A phenylalanine sits on an exposed strand of the target, a LAGLIDADG homing endonuclease, offering a binder both an aromatic ring and a backbone edge to pair with.

Target sequence: MHLLSKFTEELKEDNYNIRYGTKIQRTAKVFSYTFWRTECEGEVFWSVQGNNSDGSTFITTQYFGPEEEAKRYQQEIILHHPEEKKIKMIYYASCVSGMNCVNISSTIVRHFKDKNNVLYFEYRLVKLKRRPYPYRML

Starting minibinder, 70 residues: GFPQETVIELAFRYARSLTPEEVEILDTMPIGDALPPKYFEFEGKHYAVQIRKISDDRPPGIDIEIEQLN

Predicted starting complex, target first:
Amino acid sequence: MHLLSKFTEELKEDNYNIRYGTKIQRTAKVFSYTFWRTECEGEVFWSVQGNNSDGSTFITTQYFGPEEEAKRYQQEIILHHPEEKKIKMIYYASCVSGMNCVNISSTIVRHFKDKNNVLYFEYRLVKLKRRPYPYRML
Amino acid sequence: GFPQETVIELAFRYARSLTPEEVEILDTMPIGDALPPKYFEFEGKHYAVQIRKISDDRPPGIDIEIEQLN
């Protein structure tokens, strides 16, 4: 399956207000900072992708709603190998703060980028079910 | 380039500053167009931050352009 055609299929729907768990395909370029907005079921998220001088790549997503609800939201990043379709890496980060990043090491970037220095990934926004967390007993 | 923390902070401050009208413009403006720069101070440094549309993907691809002023 061609990753770009999968991106096109996901974008053909009116997806500015998409459902949680829906995978959205994106690319990461090595010399610029990329920024995008996602709306899921009326909630707004902003994401930033950038590259560090050491060759690593970061991707972070922040929830732009009430602060007390932010811990319910998590981004999932699925990094795809450009030629071996069975090879992927999966990363998670909370959407509470922009400092909660997915960090892709320079070694992984070097092995997963294509001949044009582009990384191909999917991201999805996951809404966690509210539950009491144990912190000493429960 | 800039430190990761600086890029993230400036990007999210820029995002928080967007009006609904500016968001609509981002959705519809031509590739290559940019919004006017906005100005932020972070950790004693002053920055001009501007965004430029780079693709018609949905959501559209946007570059962040950052200039340190001091």

Every structure here is predicted, and every effect on binding is computed from those structures rather than measured.

That phenylalanine is target F35. The binder's third strand pairs with the backbone of target Y33 and F35, while its first helix lies across target F35, W46, V48, F58 and F64. Each variant makes one or more swaps in the running best, initially the starting design.

## Variant 1: I64->L

The binder is changed by I64->L, and the predicted result is stronger binding. In the third strand, isoleucine makes a backbone hydrogen bond with target Y33 and rests against target F35. Leucine keeps both and also packs against Y33. Moving the branch farther from the backbone may suit this aromatic surface. L64 is carried forward.

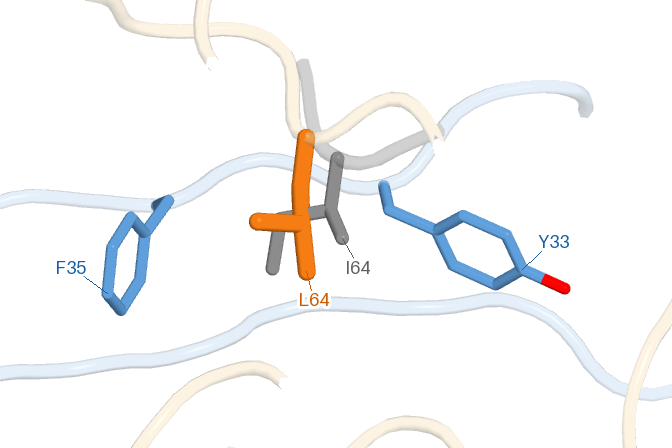
I64->L beside target Y33 and F35, with the old side chain gray, the new one orange and target residues blue. Throughout, dashed lines are the polar contacts of just the one model drawn; the text counts only contacts that most of the models share.

## Variant 2: L64->Y

Relative to the running best, L64->Y is predicted to bind far worse. Leucine fits against target Y33 and F35, but with tyrosine the binder cannot be placed reliably. The rigid ring and its hydroxyl probably need more room than this spot offers. L64 stays.

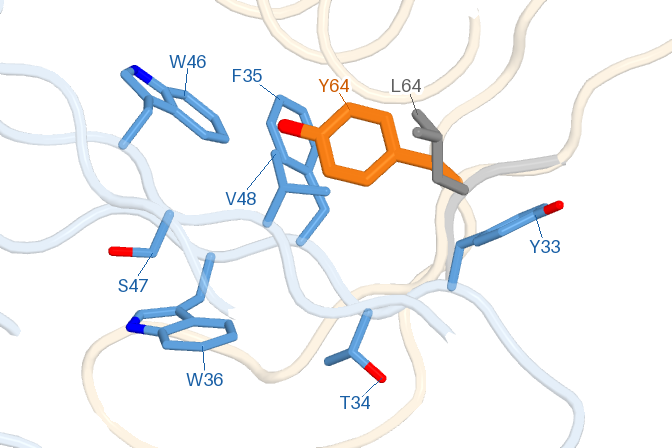
L64->Y laid onto the earlier pose, near target Y33, F35, W46 and V48.

## Variant 3: Q4->F + I8->F + L64->M

From what the model says, Q4->F + I8->F + L64->M likely weakens binding greatly. In the first helix, Q4 hydrogen-bonds to target N52 and N103, and I8 lies against target F58 and T60; in the strand, L64 meets target Y33 and F35. No dependable complex emerges after the swaps. Phenylalanine cannot supply glutamine's hydrogen bonds, but any of the swaps could be responsible, and none is kept.

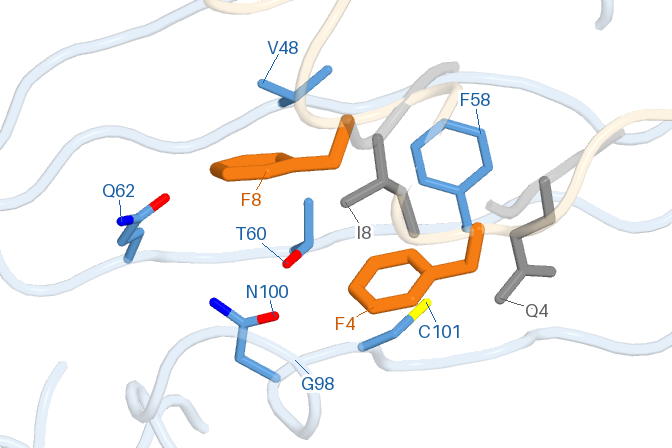
Q4->F and I8->F near target V48, F58, T60 and C101.

## Variant 4: I8->L

Following I8->L, the binder is expected to hold the target less tightly. Leucine retains this helix position's contacts with target F58 and T60 and adds target V48 and M99, yet binder Q4 loses its hydrogen bond to target N103. The new shape may nudge the helix, trading a polar bond for less useful packing. I8 stays.

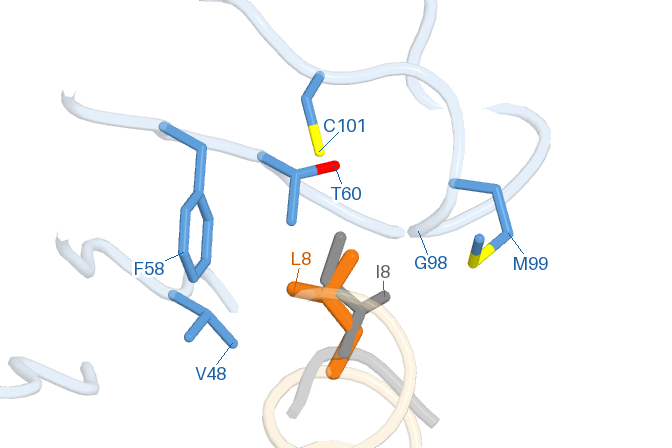
I8->L among target V48, F58, T60 and M99.

## Variant 5: A11->L + R58->F + I62->A

The swaps are A11->L + R58->F + I62->A, and what follows is a large predicted loss of binding. Helix position 11 keeps target V48 but leaves F35. Strand position 62 also stops packing against target F35, although their backbones stay paired, and loop position 58 moves from target D14 to target L11.

Binder Y14 now reaches F35, but hydrogen bonds from binder F2 to target Y33 and binder R16 to target Q62 disappear. Disturbed packing around F35 is a plausible cause, with no single swap isolated. All are dropped.

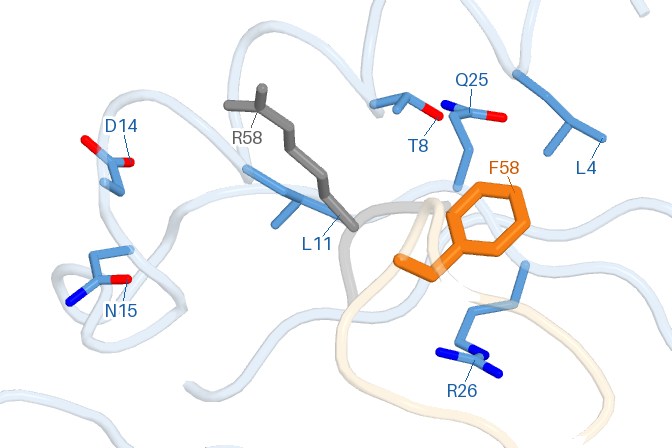
R58->F near target L11, D14, N15 and R26.

## Variant 6: Q4->S + V7->D + P60->K

Against the running best, Q4->S + V7->D + P60->K is computed to bind much worse, with no trustworthy placement. Serine is probably too short to replace Q4's bonds to target N52 and N103. Aspartate puts a charge where V7 meets the rings of target Y33 and F58. Loop residue P60 only grazes target R26, F35 and W36, though it may stiffen the loop. These effects cannot be separated, and the running best stands.

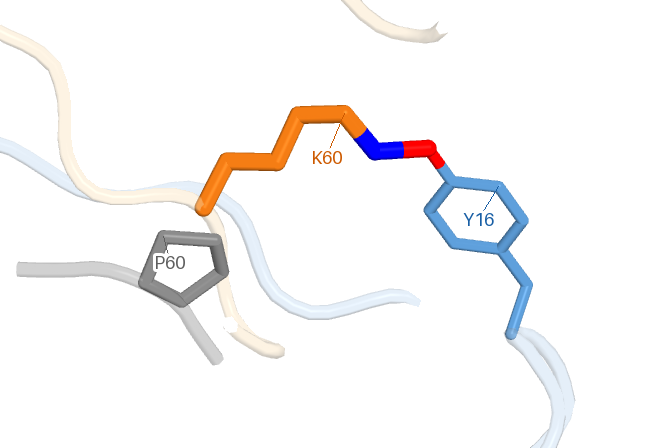
P60->K with target Y16.

## Variant 7: F2->A

The model suggests that F2->A sharply diminishes binding. F2, in the loop before the first helix, makes a backbone hydrogen bond to target Y33; alanine has no lasting contact. The binder shifts, losing the bonds from its Q4 to target N103 and its R16 to target Q62, along with L64's packing against target F35. Alanine has the same backbone groups, so the ring presumably helps hold them in place. F2 stays.

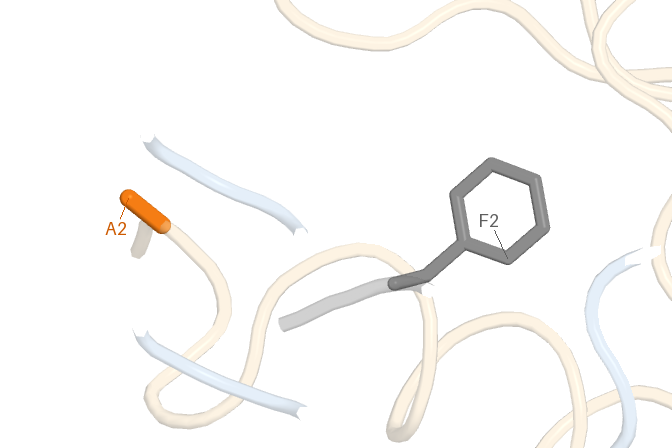
F2->A with the old binder laid onto the new pose and no target residue close enough to draw.

## Variant 8: I62->H

After I62->H, the binder is predicted to grip the target more tightly. This strand position keeps its backbone bond with target F35 but gives up packing against the ring, which binder Y14 now contacts. Removing isoleucine's branch near the backbone may let neighbours settle differently, though the contacts do not clearly explain the gain. H62 joins L64 in the running best.

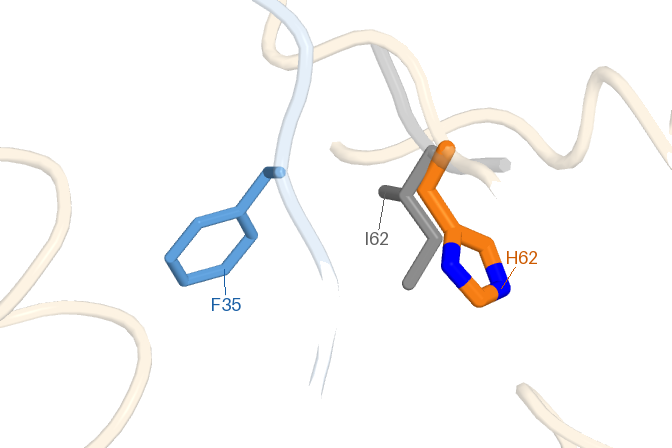
I62->H beside target F35.

## Variant 9: H62->Y

The binder is changed by H62->Y, with no net effect on predicted binding. Tyrosine preserves the backbone bond and adds packing against target F35, while binder A15 loses its contact with that ring. The gain and loss may cancel. H62 is retained.

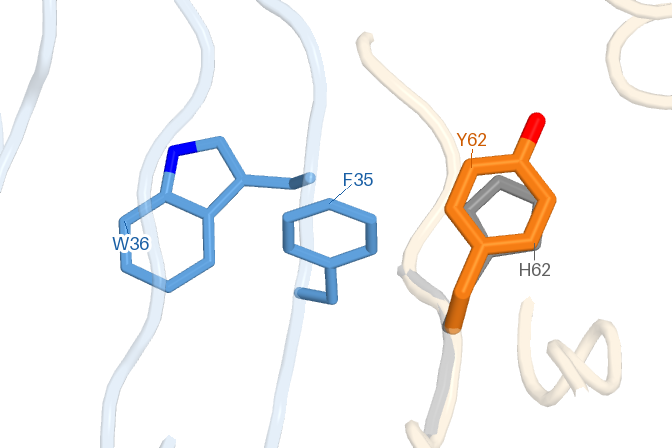
H62->Y beside target F35 and W36.

## Variant 10: A15->T

Compared with the running best, A15->T probably binds far worse, according to the prediction. Threonine touches the same target residues as alanine: F35, W46 and F64. The losses appear at its helix neighbours, as binder F12 leaves target W46 and T60 and binder R16 loses its bond to target Q62. A larger side chain in this snug spot may prop the helix away from the surface. A15 stays.

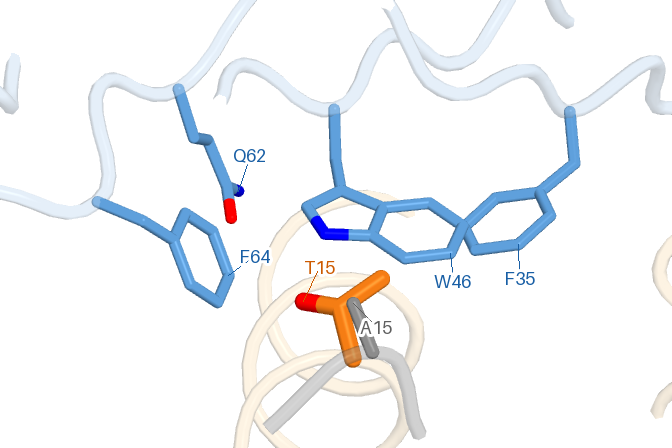
A15->T among target F35, W46, Q62 and F64.

## Variant 11: T28->V

By the model's account, T28->V likely causes a large drop in binding. T28, in the second helix, has no persistent contact with the target, yet the valine variant finds no convincing bound position. Contacts do not explain this; the hydroxyl might matter to the binder's own fold. T28 stays.

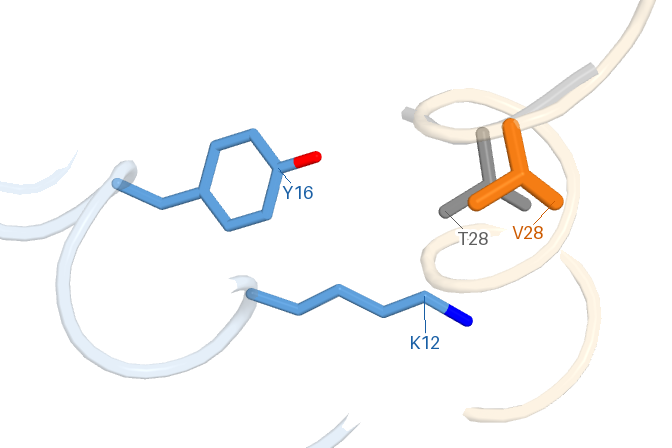
T28->V laid onto the earlier pose, with target K12 and Y16.

## Variant 12: F12->R + R58->E + H62->L

Following F12->R + R58->E + H62->L, tighter binding is expected. In the first helix, F12 spreads over target W46, V48, T60, T61, Q62 and F64, whereas arginine touches only Q62. Loop position 58 goes from brushing target N15 to no stable contact. In the strand, leucine keeps the backbone bond and adds packing against target F35 and W46.

Binder I51 also gains target W46, and binder R16 bonds to the backbone of target Y63, while binder A11 and A15 leave F35. Better hydrophobic contact from the strands may outweigh what the helix gives up, but no swap can be credited alone. All three are carried forward.

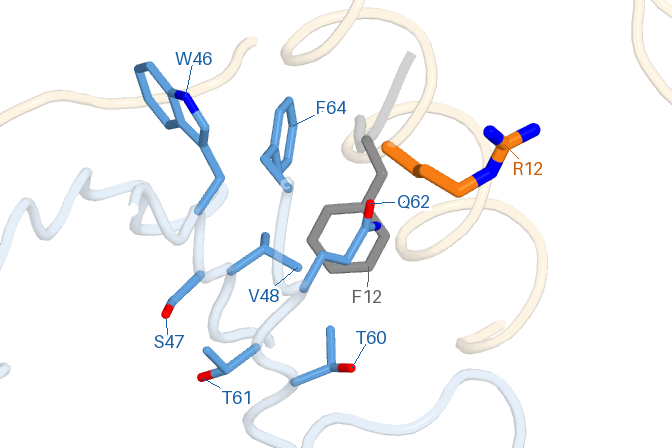
F12->R near target W46, V48, T60, Q62 and F64.

## Variant 13: Q4->V

The swap is Q4->V, and the computed consequence is severely impaired binding. Glutamine lies against target F58 and hydrogen-bonds to target N52 and N103; with valine, the binder's placement becomes uncertain. A long side chain ending in an amide appears to anchor this end of the helix, consistent with the variants containing phenylalanine or serine here. Q4 stays.

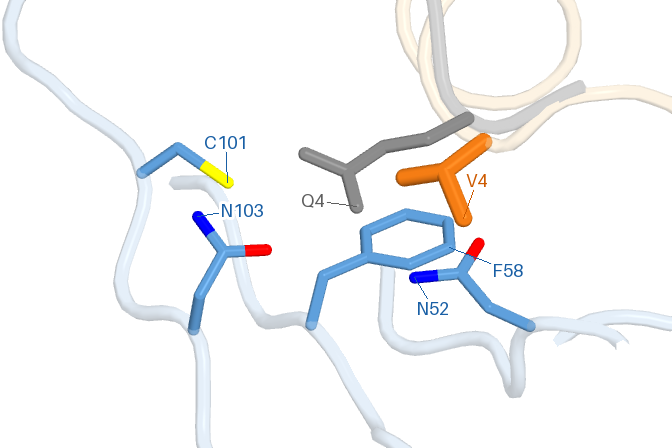
Q4->V laid onto the earlier pose, near target N52, F58 and N103.

## Variant 14: A15->L

Relative to the running best, A15->L is modelled as binding far worse. Alanine sits against target W46 and F64, while leucine meets target F35 and W46, and the whole binder moves. Binder F2, Y14 and V23 lose target F31, F35 and R37 respectively, and the second helix picks up target L3 and L4. As with threonine, extra bulk seems to stop the first helix from seating. A15 is kept.

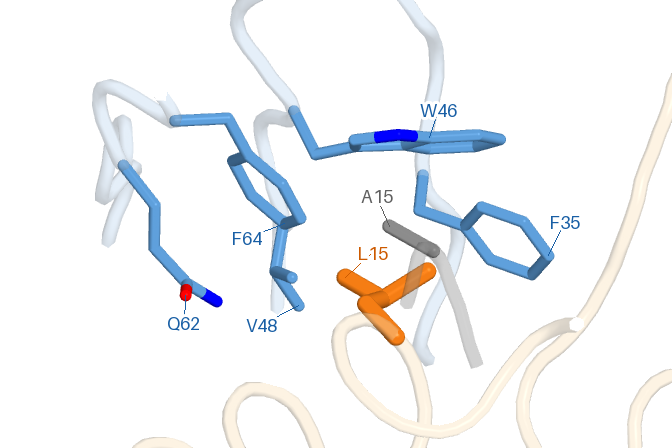
A15->L among target F35, W46, V48 and F64.

## Variant 15: L18->V

From what the model says, L18->V likely leaves binding about the same. Either side chain reaches target W46 from the loop after the first helix. Binder R12 gains target F64, while binder R16, I51 and D63 lose their respective links to target Y63, W46 and K23. The position seems to tolerate a smaller hydrophobic residue, but L18 remains in the running best.

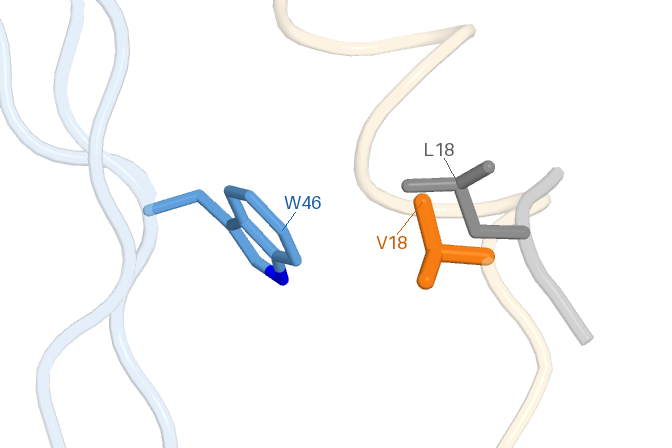
L18->V beside target W46.

## Variant 16: A15->F + L26->K + E67->R

With A15->F + L26->K + E67->R, the binder is expected to bind much less tightly, and no reliable complex is obtained. Beforehand, A15 nestles against target W46 and F64, L26 in the second helix skims W46, and E67 in the third strand meets target K29 and V30. Crowding at position 15 would fit the threonine and leucine results, though a positive charge near target K29 could also contribute. None is kept.

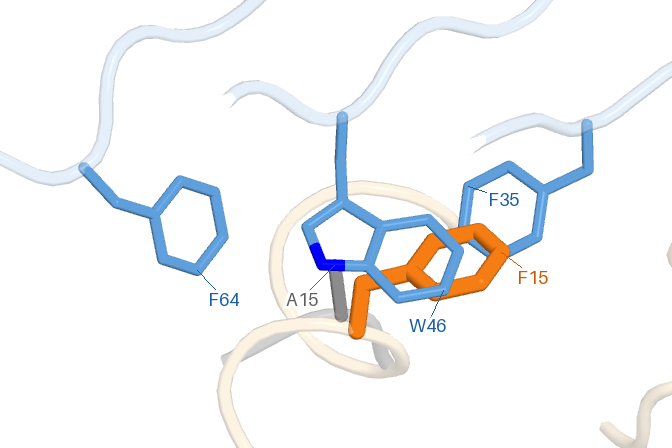
A15->F laid onto the earlier pose, among target F35, W46 and F64.

## Variant 17: D63->R + E65->D + E67->K

The third strand is changed by D63->R + E65->D + E67->K, and predicted binding weakens. Arginine 63 still touches target S32 but loses the salt bridge to target K23. The shorter aspartate 65 loses the salt bridge to target R26 and contact with target V30, and lysine 67 leaves target K29 and V30.

The binder shifts, its P59 reaching target I24 and R26 as its F2 stops packing against target F31 and Y33. Taken together, the swaps suggest that this basic patch prefers acidic partners with enough reach. All are dropped.

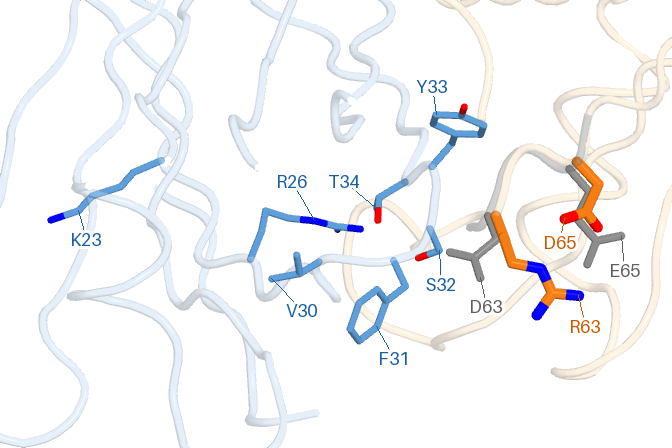
D63->R and E65->D near target K23, R26, V30 and S32.

## Variant 18: I51->E + P59->T + L62->N

Against the running best, I51->E + P59->T + L62->N is predicted to bind worse. In the second strand, glutamate keeps target F35 and forms a salt bridge with target R37, but loses target W46. Asparagine 62 retains only the backbone bond, giving up packing against both rings. Loop position 59 trades target Y16 for glancing contact with target K23 and R26.

The binder moves, and its R16 loses the bond to target Y63. The new salt bridge apparently cannot repay the lost hydrophobic contact, though the swaps are not tested separately. The running best stands.

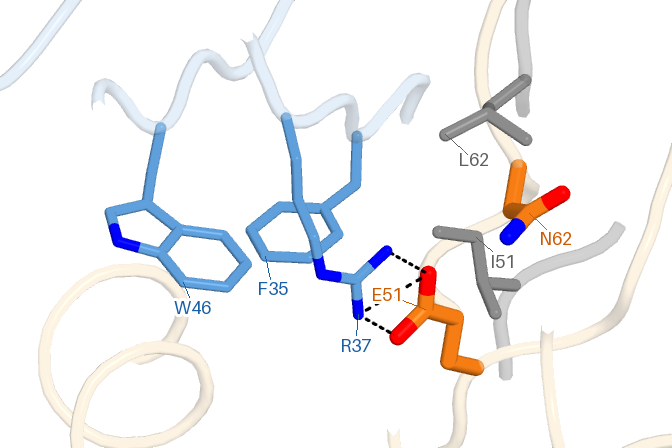
L62->N and I51->E near target F35, R37 and W46.

## What this target wants

The overall best is variant 12, which differs from the start by F12->R + R58->E + I62->L + I64->L. It is predicted to bind far better than the start, with a confidently modelled interface.

Final sequence: GFPQETVIELARRYARSLTPEEVEILDTMPIGDALPPKYFEFEGKHYAVQIRKISDDEPPGLDLEIEQLN

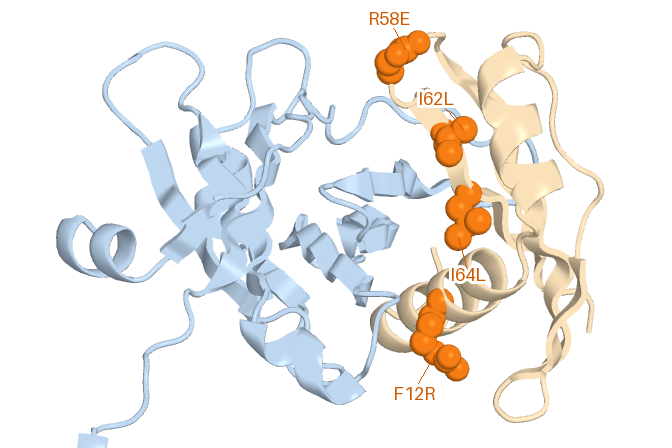
The whole final complex, with the target pale blue, the binder pale orange and side chains that differ from the start as orange spheres.

The predictions favor a binder strand whose positions 62, 64 and 66 pair with the backbone of target F35, Y33 and F31. Leucine suits position 64, where tyrosine should be avoided. Position 62 accepts several sizeable side chains, and in the best design its leucine joins binder I51 in covering target F35 and W46. Variants containing alanine or asparagine there fare worse, although both carry other swaps. Acidic residues at binder 63, 65 and 67 complement target K23, R26 and K29.

Along the first helix, the predictions favor glutamine at 4 for target N52 and N103, hydrophobic V7 and I8 against target F58, and a small alanine at 15 beside target W46 and F64. Binder positions 12 and 18 allow some variation. The changes to avoid are adding bulk at 15, removing the amide at 4 or the ring at 2, and turning the acidic strand basic. Binder T28 is also best left alone, even though it makes no lasting contact with the target.